The target was the IrrE N-terminal-like domain-containing protein from an unclassified Arthrobacter.

Target sequence: MDSGERLAAELGVRVVATRLPGLLVAATDGRTIYYDERLTLREKRCAITHELVHIEAGHRECQPPAVERKVRVLAAHRLVSWEAVWEHAPWANSIDELAEDVMVTKSVLSDWIASLPAETRMALQRRFECSN

Starting binder sequence: MSEEKSFEEKLDELAKAFEKSLKEAKEEMEEELDAFFTAALAIEGLKNALEMLSMLMKKFGATAEEAAEGFKKIISIYEKEMQ

Predicted complex (target, then binder):
Amino acid sequence: MDSGERLAAELGVRVVATRLPGLLVAATDGRTIYYDERLTLREKRCAITHELVHIEAGHRECQPPAVERKVRVLAAHRLVSWEAVWEHAPWANSIDELAEDVMVTKSVLSDWIASLPAETRMALQRRFECSN
Amino acid sequence: MSEEKSFEEKLDELAKAFEKSLKEAKEEMEEELDAFFTAALAIEGLKNALEMLSMLMKKFGATAEEAAEGFKKIISIYEKEMQ
């Protein structure tokens, strides 16, 4: 069971695949997370976690951009393991490939990297470049 | 003379980075007055620090005493910053 699905179960939140209108990836009413059935596994994993953060924070409606940024940062930390990134970084040829290796979207991995302390980000960059 | 850092030096680097991450989470709370995100980010930071400690212990073949010291150092930082 995926960690997001495990957390959803612990919170009593249902997770339902359905066709969503337009470009909407996921939505929640606080008790059920609906995700678009056309999502890849990586996209689904990221979408569920993102909605769970909103639920945990008690959000019932659209949030301002600054709050959405905090949701993205927390979700990224929930989804991305330092160990997994550290182990995969020397073998990945691009950020897209690294994101795939650690089972997140490129945008989630980017949010995670941007949230790291500068020294930690530099250490990761050096390790990524060691693929040569 | 070895150019590689010891377990103790790497542990100190980890502790400093973790402490910095907790202080950054606290700064966001003051700006937004949002205790939820501060606490949640601190918990994720703690989990990350413990993962990094585990990796250091494996890399250096940490003794039981070194493992206990590392765990206590990380936990004490968390307790100090989040009281």

All structures and binding outcomes here were computed predictions, not measurements.

With E to I at position 51 of the binder in place, predicted binding fell. E51, on the binder's second helix, had hydrogen-bonded to the target's S81 and the backbone of its W82. An isoleucine side chain cannot make those bonds, which may be why the variant found no reliable placement on the target. The starting design remained the template, the best design so far.

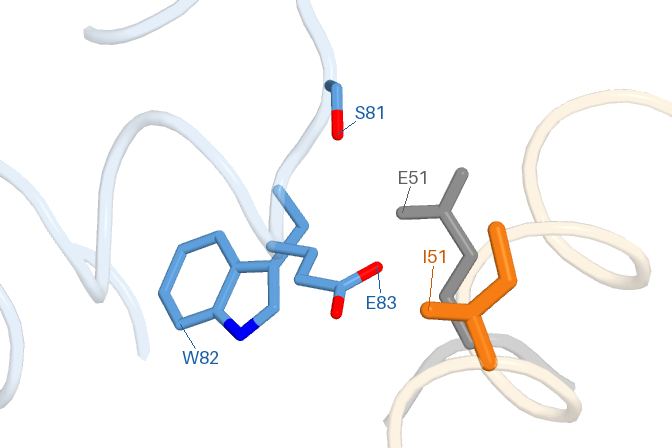
E to I at position 51, with the old side chain in gray, the new one in orange and target S81, W82 and E83 in blue. In every panel, a dashed line is a polar contact in that particular model; a bond that most other predictions lack is treated as absent in the text.

The variant combining L to F at position 41 with M to R at position 55 underperformed the template in modelled binding. L41 had rested on target L74, and M55 on target W82, E83 and W86. Added bulk or charge may have disturbed that packing, but the complex was too uncertain to blame either mutation.

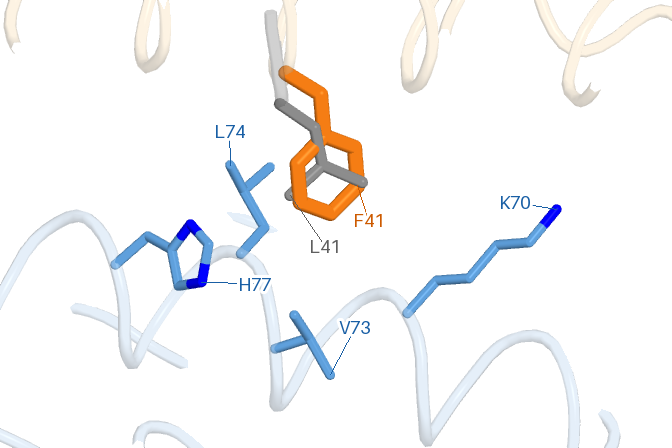
L to F at position 41, with target K70, V73, L74 and H77.

Introducing M to D at position 29 and E to Q at position 51 gave an improvement in predicted binding. In the binder's loop, D29 grazed target K70, where methionine had held no lasting contact, and the backbone of binder E28 gained a hydrogen bond to that lysine. Q51 traded glutamate's hydrogen bonds for light contact with target S81, W82 and E83. Neither mutation could be credited alone, and both entered the template.

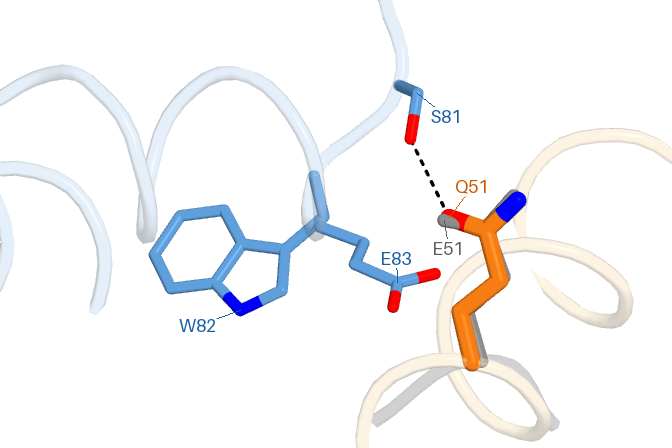
E to Q at position 51, with target S81, W82 and E83.

Per the model, binding moved downward from the template after F to L at position 7 and F to Y at position 36. Position 7 stayed off the interface. Y36 kept phenylalanine's packing against target E56, A57 and L74 and added hydrogen bonds to E56 and R78, while binder E28 lost its backbone bond. Burying a hydroxyl may have been costly, or L7 may have unsettled the binder's fold.

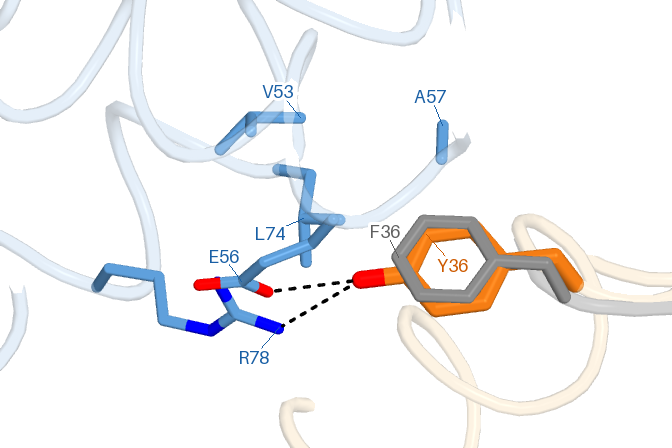
F to Y at position 36, with target V53, E56, A57, L74 and R78.

With F to M at position 36 alone, predicted binding fell sharply, and no dependable complex emerged. The patch formed by target E56, A57 and L74 seemed to need a broad, rigid ring, which flexible methionine could not supply.

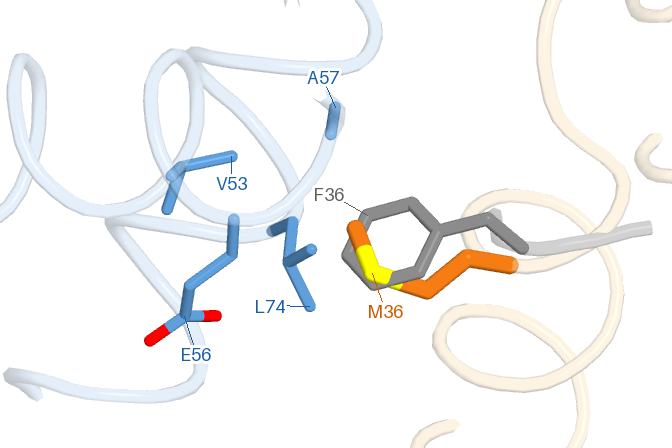
F to M at position 36, with target V53, E56, A57 and L74.

The variant with A to K at position 17 underperformed the template in computed binding. This first-helix alanine had brushed target P117 and T120, whereas lysine made no stable contact, and binder E28's backbone bond disappeared. A long, charged side chain perhaps fitted poorly there.

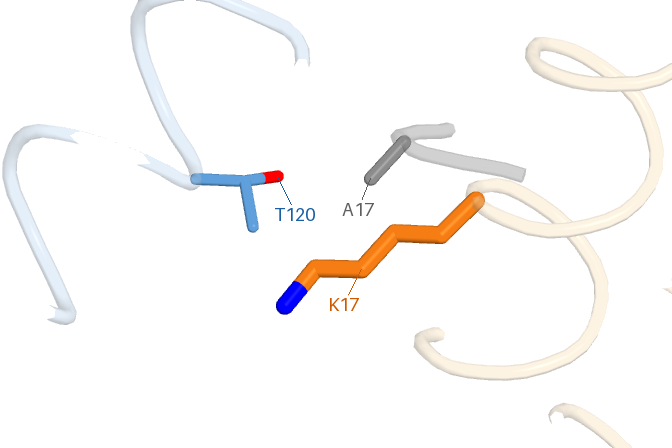
A to K at position 17, with target T120.

Introducing L to R at position 33 produced no real shift in predicted binding, so the template stood. Early in the second helix, leucine's faint contact with target V67 vanished, as did binder E28's backbone bond, suggesting that neither was essential.

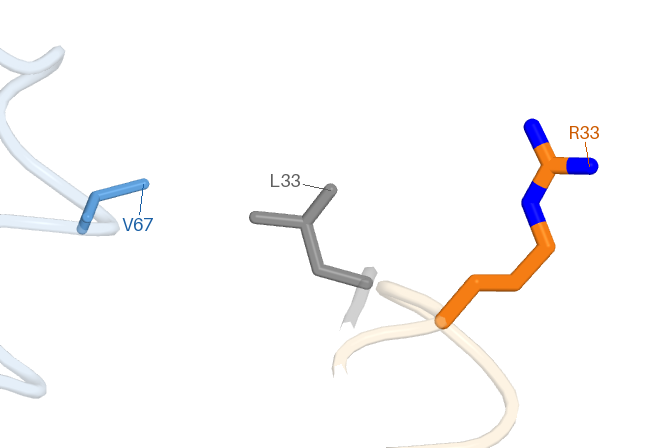
L to R at position 33, with target V67.

After N to V at position 48, modelled binding moved downward. Asparagine had skimmed target W82, and valine skimmed H77 and L116 as well. Binder L41, Q51 and M52 gained packing, but binder E44 stopped packing against target R78, and binder M55 against target E83. Those losses may have outweighed the gains.

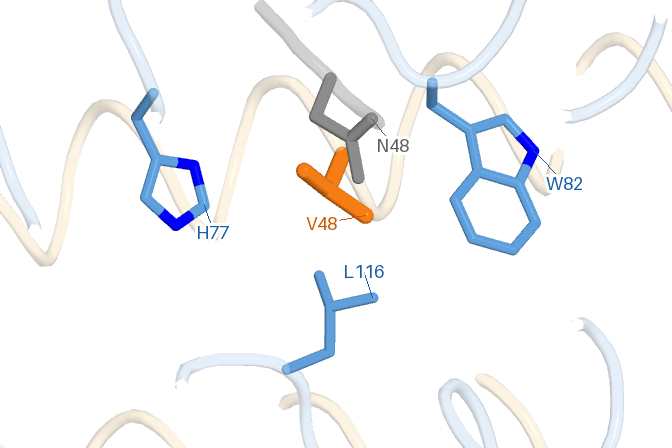
N to V at position 48, with target H77, W82 and L116.

With K to Y at position 20 and E to K at position 32 in place, predicted binding dropped. Binder K20 had formed a salt bridge with target E119, and binder E32 with target K70. Y20 instead leaned on target P117, while K32 found no steady partner. Losing the charge pairs plausibly hurt, though the two effects could not be separated.

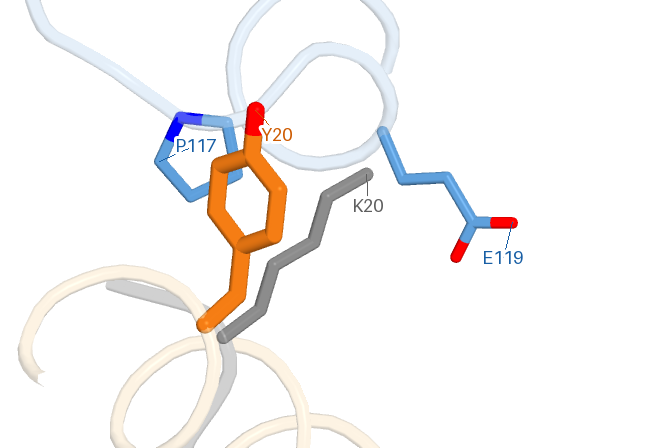
K to Y at position 20, with target P117 and E119.

The variant with E to D at position 28 roughly paralleled the template in expected binding and was not kept. The backbone bond to target K70 gave way to a glancing contact, and binder F37 came off target A57. Binder D34 gained a salt bridge with K70, possibly compensating.

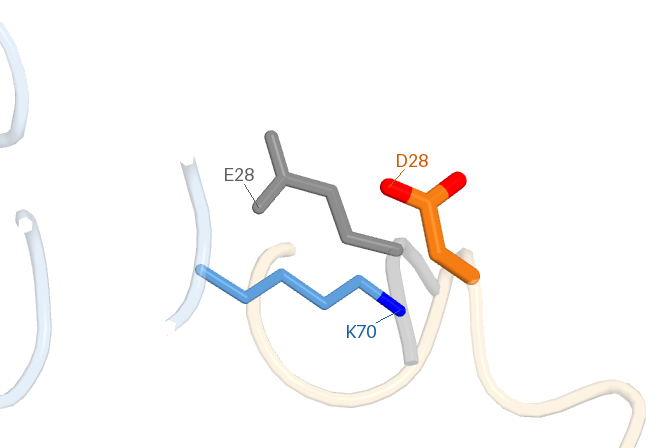
E to D at position 28, with target K70.

Introducing G to F at position 45 brought an improvement in predicted binding. Glycine had offered the target no steady contact, but the new ring lay against target H77, and binder L41 reached target V73. Filling this space along the second helix apparently mattered more than losing binder E28's backbone bond. F45 joined the template.

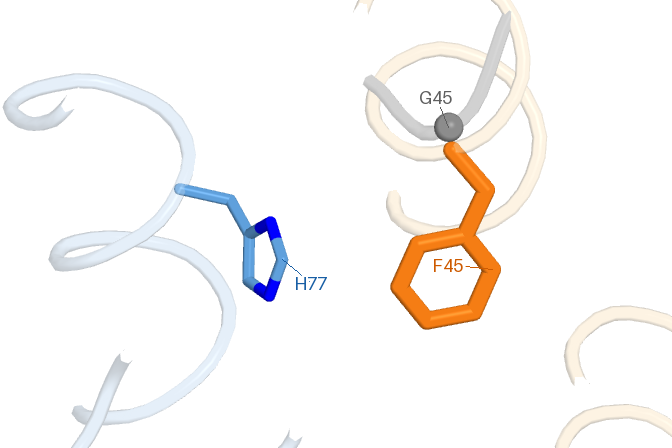
G to F at position 45, with target H77.

Per the model, binding moved steeply downward after E to Q at position 28 and N to Y at position 48. E28 had lightly touched target R69 and K70, and Q28 touched only K70. Y48 pressed against target W82 more fully than asparagine had, but binder Q51 lost a hydrogen bond that it made to the W82 backbone in this template. The large ring may have displaced it, although Q28 could have contributed to the decline.

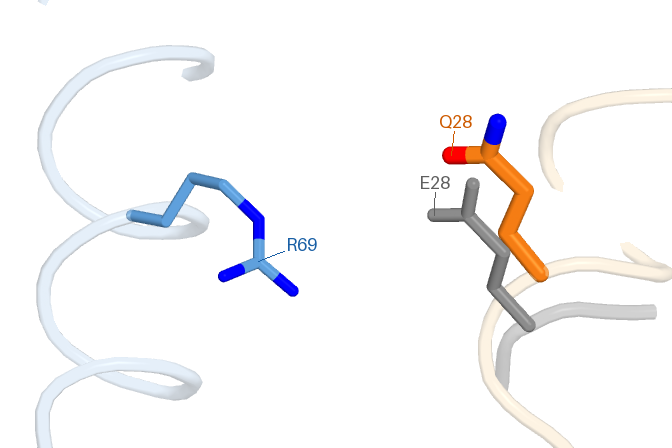
E to Q at position 28, with target R69.

With N to T at position 48 in place, predicted binding rose, and the mutation was carried forward. A marginal contact with target W82 became real packing. Since similarly sized valine had fared worse on an earlier template, threonine's advantage may have come from combining a compact shape with a polar hydroxyl.

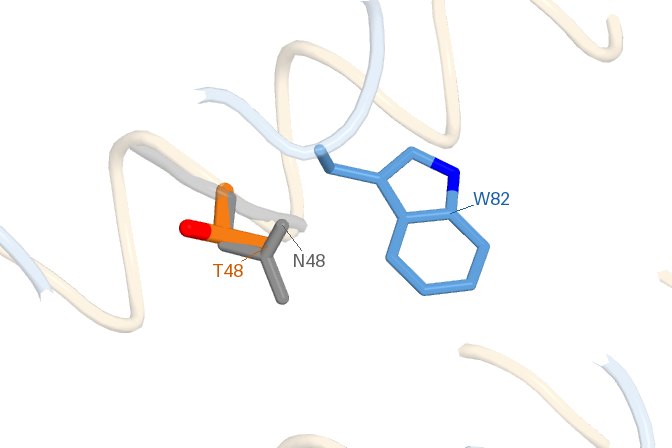
N to T at position 48, with target W82.

The variant with A to F at position 40 underperformed the template by a wide margin in modelled binding. Alanine had sat against target L74, and with phenylalanine the binder could not be placed with any certainty. There was probably no room for a ring.

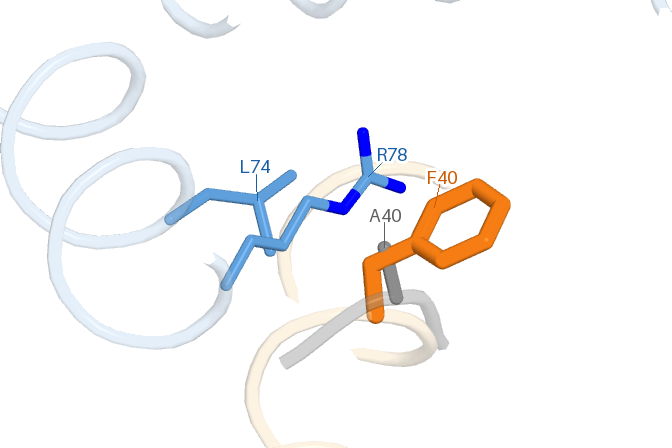
A to F at position 40, with target L74 and R78.

Introducing E to Q at position 30 gave essentially no shift in computed binding. Neither side chain engaged the target from this loop position, and the template was unchanged.

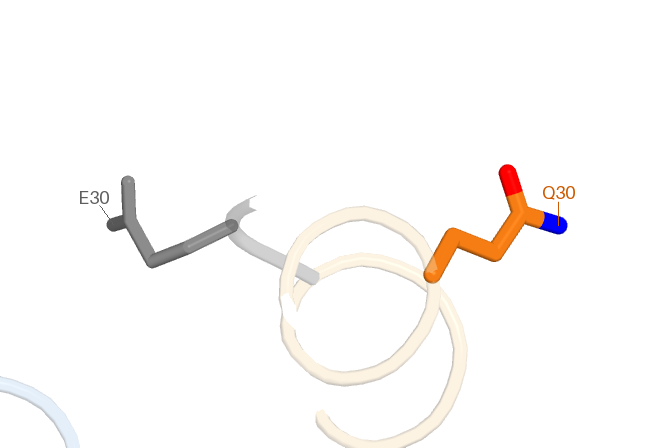
E to Q at position 30, with the old binder laid onto the new pose and no target residue near enough to draw.

Predicted binding moved upward after four simultaneous mutations: K to E at position 16, D to E at position 29, E to P at position 32 and S to K at position 54. K54 formed a salt bridge with target E83, where serine had had no partner, and binder E28 regained its backbone bond. Position 29 lost its slight contact with target K70, position 32 was now off the interface with either residue, and E16 came near the like-charged target E119. The new bridge was a plausible contributor but was never tested alone. All four entered the template.

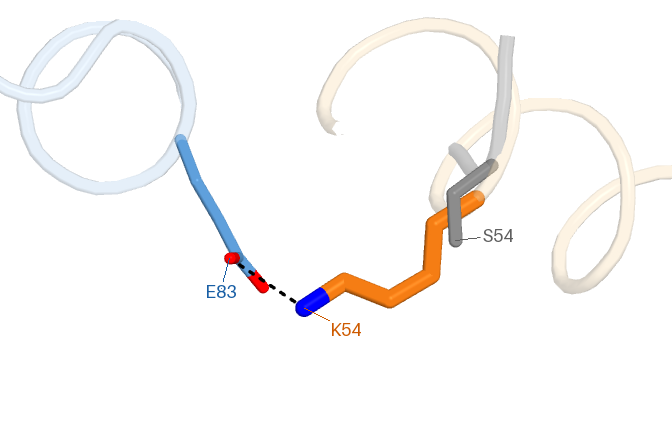
S to K at position 54, with target E83.

With F to W at position 18 in place, predicted binding fell sharply. F18 had made no consistent target contact, whereas tryptophan settled against target L116 and P117, and binder Q51 and M52 gained packing. However, binder E28 and D34 lost their bonds to target K70, and binder F37 left target V67. The larger first-helix ring may have tilted the binder away from that end of the site.

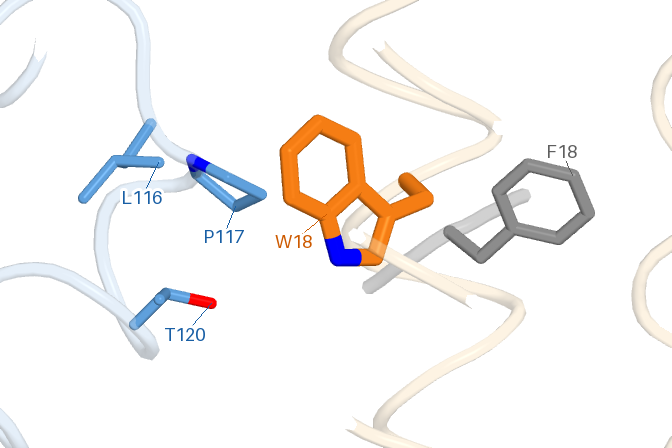
F to W at position 18, with target L116, P117 and T120.

The best design overall was therefore the template left by the four-mutation variant, predicted to bind far better than the start. It carried E16, E29, P32, F45, T48, Q51 and K54.

Final binder sequence: MSEEKSFEEKLDELAEAFEKSLKEAKEEEEEPLDAFFTAALAIEFLKTALQMLKMLMKKFGATAEEAAEGFKKIISIYEKEMQ

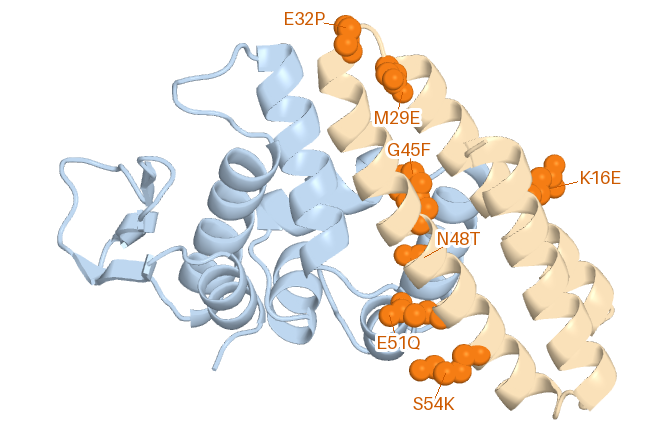
The final complex, with the target in pale blue, the binder in pale orange and the side chains that differ from the start as orange spheres.

The predictions favored a binder whose second helix carried most of the interface. Around target L74, they favored phenylalanines at binder positions 36 and 37, a small alanine at 40 and leucine at 41. Farther along, binder F45 supplied a ring for target H77, while compact T48 and the methionines at 52 and 55 gathered around target W82. Position 51 suited a polar side chain, with glutamine finally bonding to the backbone of target W82 and E83. Complementary charges lined this core: binder E28, D34 and E44 paired with target R69, K70 and R78, respectively, and binder K54 with target E83.

The predictions disfavored added bulk at binder positions 18 and 40, loss of the ring at 36, lysine at 17, and purely hydrophobic branched side chains at 48 and 51. Several variants gained contacts and still lost predicted binding, so the favored additions were those that left the second helix's main contacts in place.